# Side-chain swaps in a minibinder against phosphoglycerate kinase

The target is a protein annotated as phosphoglycerate kinase, and the chain shown may be only part of it. Its binding site spans strands, loops and helices, with both nonpolar and charged side chains.

Target sequence: MGLDMYACTVPAGTISKPVDFVDDITVMDKDECRESRECVQGLFYWRKCPDLHGWMEKLYREKGGRDQDFNCAPVQLTMEDIERLEADILSDSLPKTGGFFFGASDTEADKPMHLEFVAKAKAALDEGLEVYYDSWW

The starting design is a 77-residue, three-helix minibinder: SDELYRLYREIARGRTEEFRRRGVPEELIDDYFAKALRMALIVLSFDNSPEAVREIDRKPTALLEQRYARAQAAANQ

Predicted structure:
């Protein structure tokens, strides 16, 4: 087991609030029109990047998120959020985060990957898609 | 992809029947099933191998077991 980290896109208008929107993105029956893969698409994947996960948890709490473990608890990423993330990446300001299942971050090695995600997220948002972060551990 | 999703859905559905037989509350089973299907859709967006699907199957099950154990402990207090 271990920390798996995902960013996903959904069509405009899907996410109704900044946290606690799992009902907006849940597929209960794939044979109905809203359950196709075109509703949720993978944008980016990380494994065991705890400093990024910590940044996402801070954002989740700022948006009113209450899941104690921050596990299976998605958070919306707006353009403003992505610009804040970019600034924090470039200034080496991601929180230092650890955990039994999380591994350890490597700030210099991870930076190009995090900036690649930022670019992809901005592109998706510019197309009118909505973006969220989700993690499973 | 679609074939692997349908396979995983049937595995998860079978687990819901097992949970129901054990007396797990329907609210927890419904939450398990929704999470399992959501995770399968995410995985199919990145990796459509059977190994990836089997790997993610463990996390929704573990979460349900944890929540059920907490609910049983609270009921026994």
């Amino acid at each position: 087991m271990g920390l798996d980290m995902y960013a996903c896109t959904v069509p405009a208008g899907t996410i109704s609030k900044p946290v606690d929107f799992v009902d907006d993105i849940t597929v209960m029956d794939k044979d109905e029109c809203r359950e196709s893969r075109e509703c949720v698409q993978g944008l980016f994947y990380w494994r065991k990047c705890p400093d990024l996960h910590g940044w996402m948890e801070k954002l989740y709490r700022e948006k009113g998120g209450r899941d104690q473990d921050f596990n299976c608890a998605p958070v919306q990423l707006t353009m403003e959020d992505i610009e804040r993330l970019e600034a924090d990446i470039l200034s080496d300001s991601l929180p230092k985060t650890g955990g039994f299942f999380f591994g350890a971050s490597d700030t210099e090695a991870d930076k190009p990957m995090h900036l690649e995600f930022v670019a992809k997220a901005k592109a998706a948002l510019d197309e009118g898609l909505e973006v969220y972060y989700d993690s499973w551990w | 992809s679609d074939e692997l999703y349908r396979l995983y859905r049937e595995i998860a559905r079978g687990r819901t029947e097992e949970f129901r037989r054990r007396g797990v509350p329907e609210e927890l089973i419904d939450d398990y099933f929704a999470k399992a299907l959501r995770m399968a859709l995410i995985v199919l967006s990145f990796d459509n191998s059977p190994e990836a699907v089997r790997e993610i199957d463990r996390k929704p099950t573990a979460l349900l077991e944890q929540r059920y154990a907490r609910a049983q402990a609270a009921a026994n207090q």

All structures and outcomes here are computational predictions, and none comes from an assay. Each trial makes one or more swaps in the template, the best binder design up to that point.

## Trial 1: D30F/V43L

On binder helix 2, Asp30 has no stable target contact and Val43 only grazes target Tyr6. Against the template, the variant is predicted to bind more weakly and is set aside. It yields no reliable bound structure, so neither swap can be singled out.

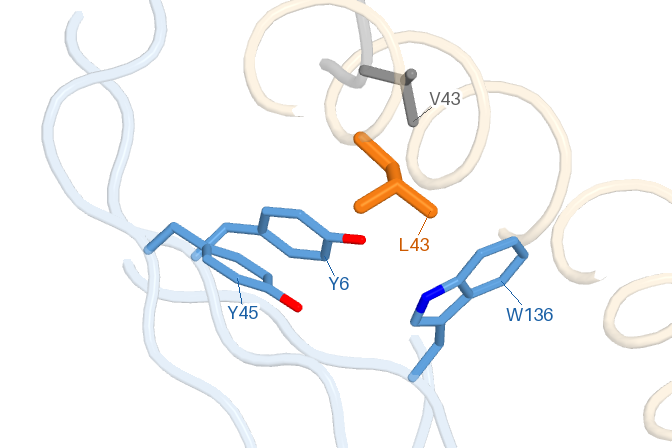
V43L beside target Tyr6, Tyr45 and Trp136, with the old side chain gray, the new one orange and target residues blue. Each close-up shows one of several predicted models, with close polar atoms joined by dashes; the discussion ignores those that don't recur across predictions.

## Trial 2: R38K

Arg38, on binder helix 2, rests against target Ile25 and Trp136 and forms a salt bridge with Asp134. The prediction is that R38K strengthens binding, and it enters the template. Lys38 keeps the bridge, fits against target Val22, Ile25 and Pro74, and hydrogen-bonds to the Cys72 backbone. Binder Lys35 trades target Trp136 for a salt bridge with Asp67, while binder Met39 gains target Tyr6 and Cys72. Lysine's smaller charged group may suit this pocket better.

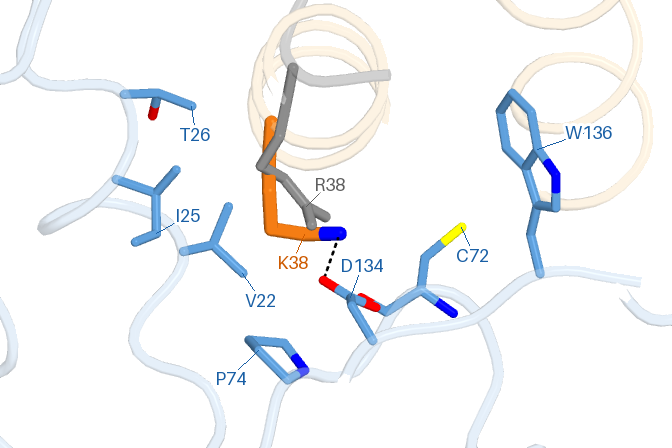
R38K among target Val22, Ile25, Cys72, Pro74, Asp134 and Trp136.

## Trial 3: A40E/N48E

Binder Ala40, on helix 2, makes no lasting target contact, and loop residue Asn48 brushes target Arg37. Owing to A40E/N48E, the modelled complex weakens, and the template stays. Neither glutamate finds a steady partner. Added negative charge may be unwelcome near an acidic target, but the contacts offer no clear cause.

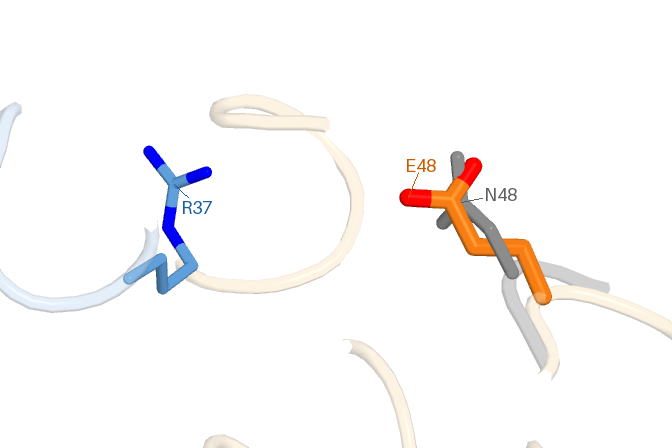
N48E near target Arg37.

## Trial 4: M39Y/A40Q

Binder Met39 lies against target Tyr6, Cys72 and Trp136, whereas its helix 2 neighbor Ala40 has no regular partner. The variant is dropped, with far worse predicted binding. No dependable pose emerges. Tyrosine may be too bulky for the methionine's space, although a contribution from A40Q cannot be excluded.

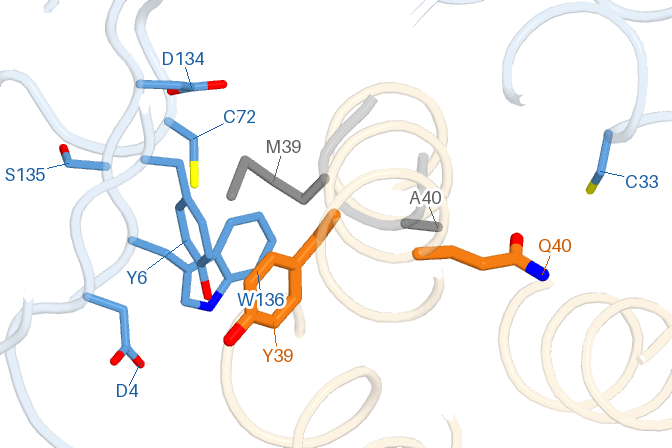
M39Y/A40Q with target Tyr6, Cys72, Asp134 and Trp136.

## Trial 5: V43L

In the current template, binder Val43 contacts target Tyr6 and Trp136. The computed effect of V43L alone is unfavorable, so valine stays. Leucine reaches the same rings, but binder Met39 loses target Cys72 and binder Glu55 loses target Trp136. The longer side chain may nudge its neighbors out of place.

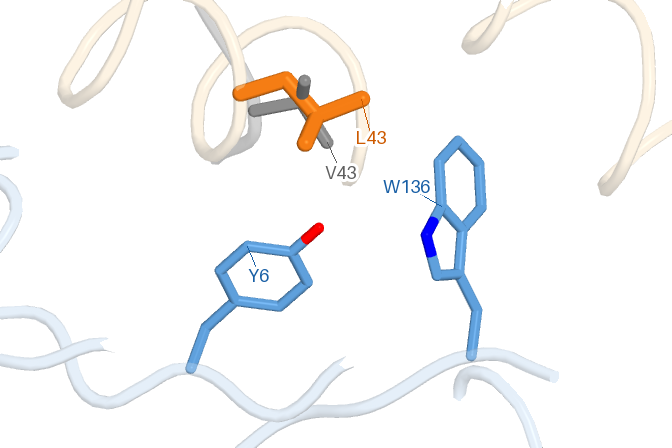
V43L beside target Tyr6 and Trp136.

## Trial 6: E55I

Glu55, on binder helix 3, leans on target Trp136. E55I is expected to weaken binding greatly and is discarded. The variant cannot be placed confidently on the target, so its contacts cannot explain the loss.

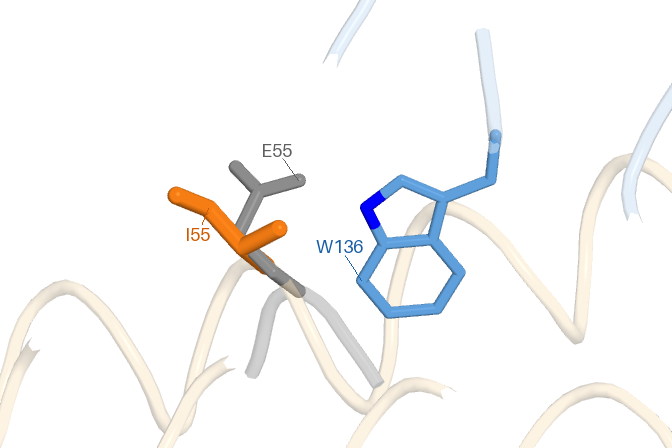
E55I next to target Trp136.

## Trial 7: P60M/Q66R

On binder helix 3, Pro60 contacts target Trp136 and Gln66 just reaches target Asp69. Compared with the template, the variant is predicted to bind far more tightly, and both swaps are carried forward. Met60 covers target Cys72 as well as Trp136, while Arg66 only skims target Asn71 and Trp137. Wider nonpolar contact and removal of a helical proline make P60M a plausible source of the gain, but neither swap is tested alone.

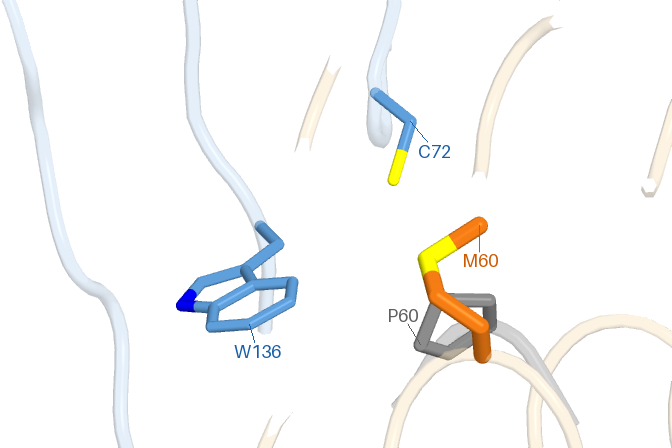
P60M with target Cys72 and Trp136.

## Trial 8: Y5N

Tyr5, on binder helix 1, touches and hydrogen-bonds to target Asp29. The prediction is that Y5N leaves binding about the same, and the template keeps tyrosine. Asn5 has no persistent contact, which suggests that this hydrogen bond contributes little.

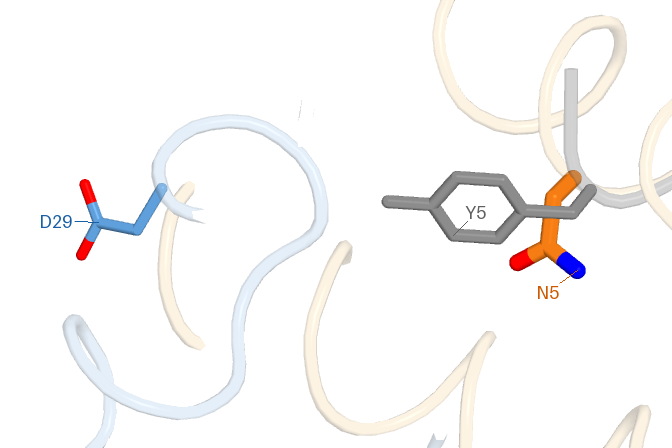
Y5N near target Asp29.

## Trial 9: A34K/K38R

Ala34, on binder helix 2, lightly touches target Val22, Asp23 and Thr26. Binder Lys38 sits among target Val22, Ile25 and Pro74, bonding to Asp134 and the Cys72 backbone. With A34K/K38R, the modelled complex weakens, and neither swap is kept. Lys34 contacts target Val22 and forms a salt bridge with Asp23, and Arg38 retains the lysine's partners. The contacts therefore do not explain the result, though it agrees with the earlier preference for Lys38.

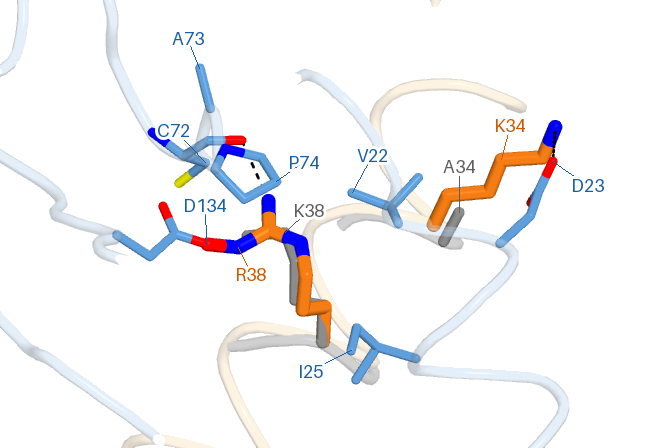
A34K/K38R among target Val22, Asp23, Ile25, Cys72, Pro74 and Asp134.

## Trial 10: R70N

Arg70, on binder helix 3, hydrogen-bonds to target Gln68 and forms a salt bridge with Asp69. The variant shows no clear predicted gain or loss, and the template stands. Asn70 gives up these interactions, which may be worth little because water competes for such polar groups.

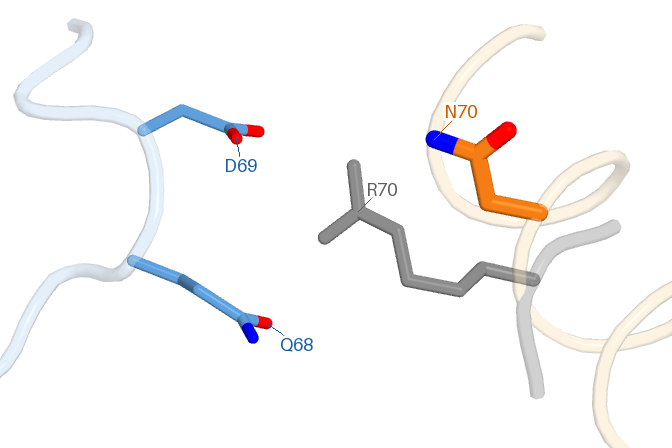
R70N beside target Gln68 and Asp69.

## Trial 11: M39R/I56L

Binder Met39 contacts target Tyr6, Cys72 and Trp136, and Ile56 on binder helix 3 meets the same tryptophan. The computed effect of M39R/I56L is strongly unfavorable, and the pair is rejected. No reliable complex is obtained. Placing a charge in nonpolar surroundings is a likely cost, although I56L may also matter.

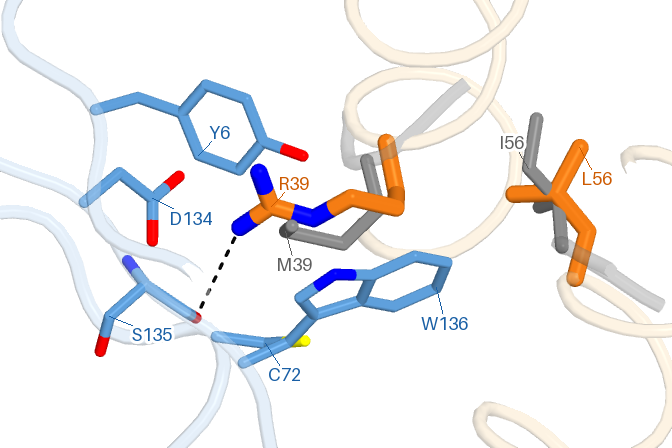
M39R/I56L with target Tyr6, Cys72, Asp134 and Trp136.

## Trial 12: M39R/I42F

Binder Met39 again starts against target Tyr6, Cys72 and Trp136. One helical turn along, Ile42 lies on target Tyr6, Cys8, Tyr132 and Asp134. M39R/I42F is expected to weaken binding sharply and is not adopted. The pose is again uncertain. The shared M39R swap is suspect, but phenylalanine could also crowd the target's strands.

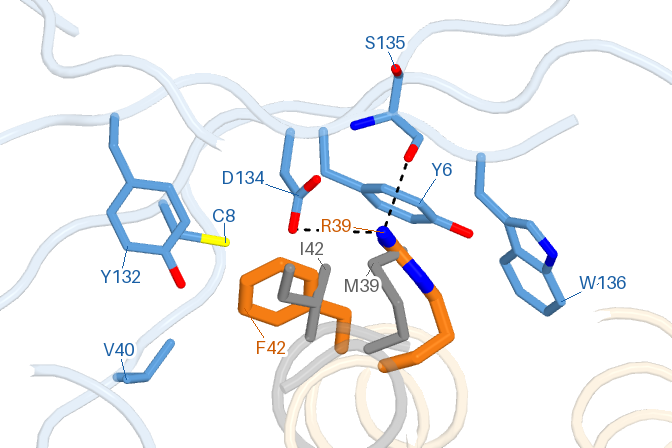
M39R/I42F among target Tyr6, Cys8, Tyr132, Asp134 and Trp136.

## Trial 13: R66H

Binder Arg66 makes only glancing contact with target Asn71 and Trp137. The variant and the template are predicted to bind about equally, so arginine remains. His66 hydrogen-bonds to target Asp69 without evident benefit, suggesting that arginine itself is not essential here.

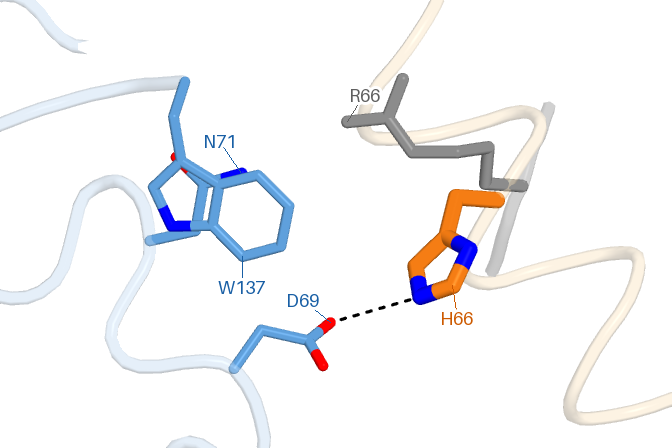
R66H near target Asp69, Asn71 and Trp137.

## Trial 14: M39I

Binder Met39, which spans target Tyr6, Cys72 and Trp136, is now swapped alone. The prediction is that M39I weakens binding, and methionine is retained. Of those partners, Ile39 holds only Trp136. Nonpolar character alone seems insufficient, and methionine's reach and flexibility probably matter too.

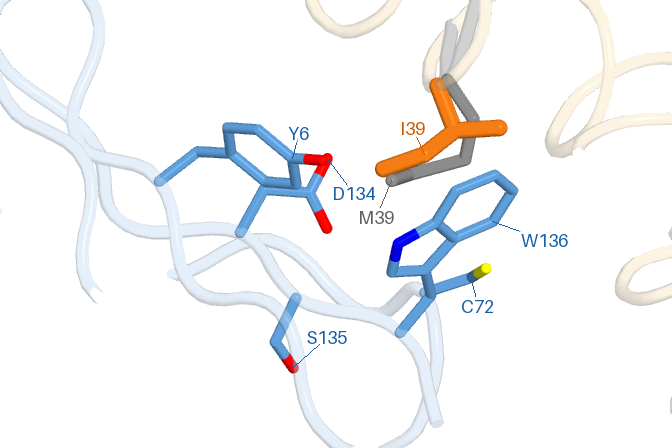
M39I with target Tyr6, Cys72 and Trp136.

## Trial 15: I42K/R66I

Binder Ile42 rests on target Tyr6, Cys8, Tyr132 and Asp134, while binder Arg66 grazes target Asn71 and Trp137. Owing to I42K/R66I, the modelled complex weakens greatly, and the template is unchanged. Lys42 forms a salt bridge with target Asp134, Ile66 has no steady partner, and binder Met39 loses target Tyr6. Burying another positive charge near binder Lys38 may cost more than the bridge returns, though the swaps are not separated.

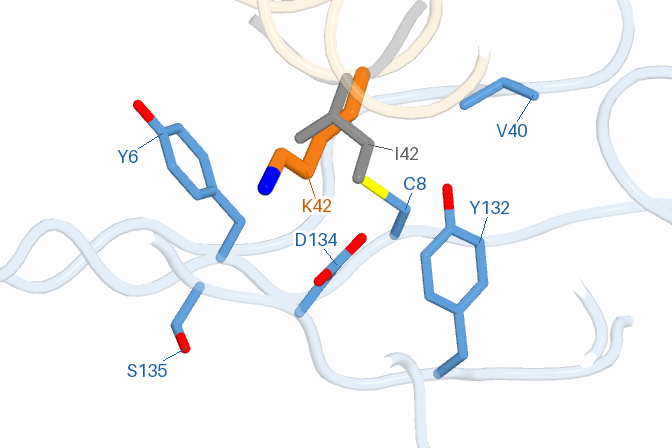
I42K beside target Tyr6, Cys8, Tyr132 and Asp134.

## Trial 16: K38I

Binder Lys38 combines contacts to target Val22, Ile25 and Pro74 with polar bonds to Asp134 and the Cys72 backbone. The variant is dropped, as its predicted binding is worse. Ile38 touches target Val22, Ile25 and Thr26 but forms neither polar bond, which suggests that the lysine's charged tip matters.

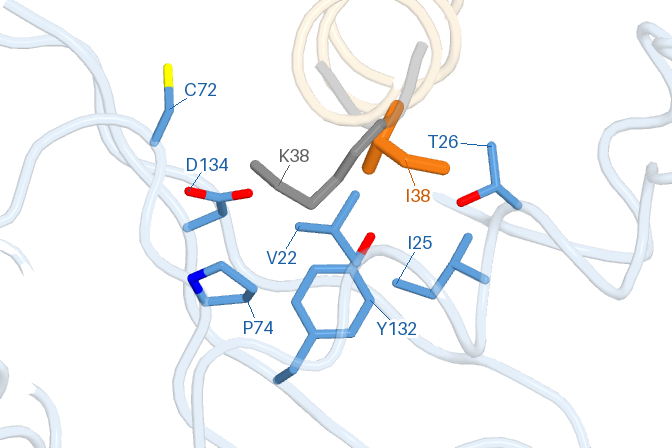
K38I among target Val22, Ile25, Thr26, Cys72, Pro74 and Asp134.

## Trial 17: M39K/R67Q

Binder Met39 sits against target Tyr6, Cys72 and Trp136, whereas Arg67 on binder helix 3 has no stable contact. The computed effect of M39K/R67Q is strongly unfavorable, and both swaps are left behind. Lys39 loses target Tyr6 but bonds to Asp134 and the Ser135 backbone, and Gln67 brushes target Asp67. Binder Lys38 loses its hydrogen bond to target Cys72. The adjacent lysines may compete for the aspartate, although R67Q is not ruled out.

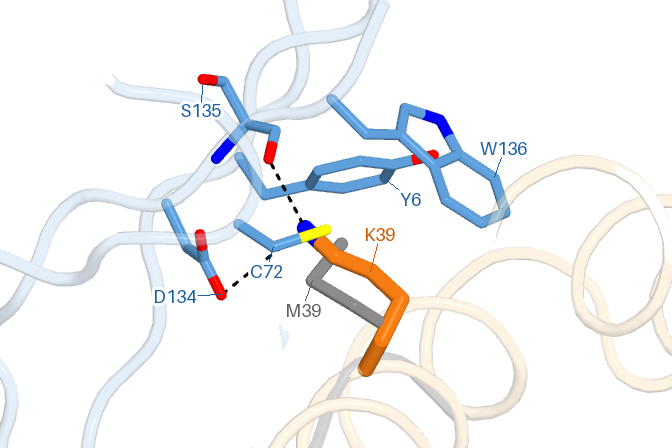
M39K with target Tyr6, Cys72, Asp134, Ser135 and Trp136.

## Trial 18: F46R

Phe46, on binder helix 2, lies across target Tyr6, Gly42, Phe44 and Tyr45. F46R is expected to improve binding and joins the template. Arg46 keeps only the tyrosines, while close packing with target Asp134 shifts from binder Ile42 to Lys38. Arginine may suit the aromatic rings or the target's net negative charge, but it forms no salt bridge, and the contacts leave the cause open.

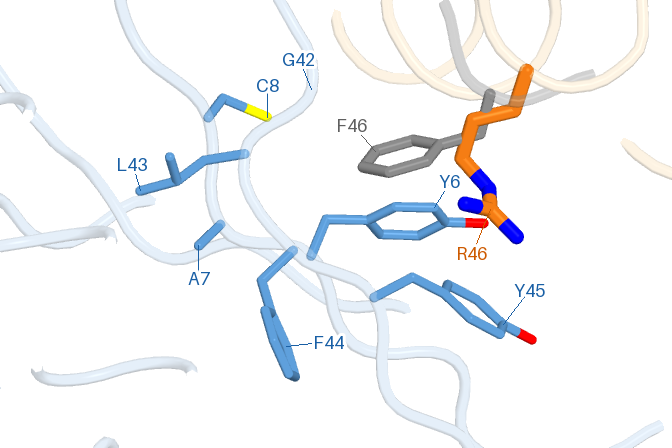
F46R beside target Tyr6, Gly42, Phe44 and Tyr45.

## Final design: R38K/F46R/P60M/Q66R

The best design overall has a confidently modelled interface and is predicted to bind far better than the starting design.

Final sequence: SDELYRLYREIARGRTEEFRRRGVPEELIDDYFAKALKMALIVLSRDNSPEAVREIDRKMTALLERRYARAQAAANQ

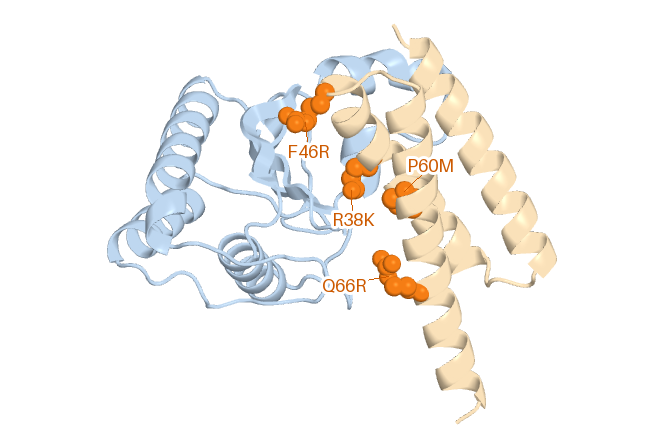
The final complex, with the target pale blue, the binder pale orange and the R38K/F46R/P60M/Q66R side chains as orange spheres.

## What the target wants from a binder

The predictions favor nonpolar cover over target Tyr6, Cys8, Cys72 and Trp136, supplied by binder Met39, Ile42, Val43, Ile56 and Met60. Shape matters within this patch: methionine is preferred to isoleucine at position 39, and valine to leucine at 43. Beside it, the predictions favor lysine at binder position 38, reaching both target Asp134 and the Cys72 backbone, and arginine at 46, against target Tyr6 and Tyr45. Binder positions 5, 66 and 70 appear more tolerant.

Designs fare better in the models when they keep binder Glu55 and avoid a charge or an aromatic ring at 39 or 42, although the evidence for the latter comes from paired swaps. At those positions, even a new salt bridge comes with weaker predicted binding than a well-fitting nonpolar side chain.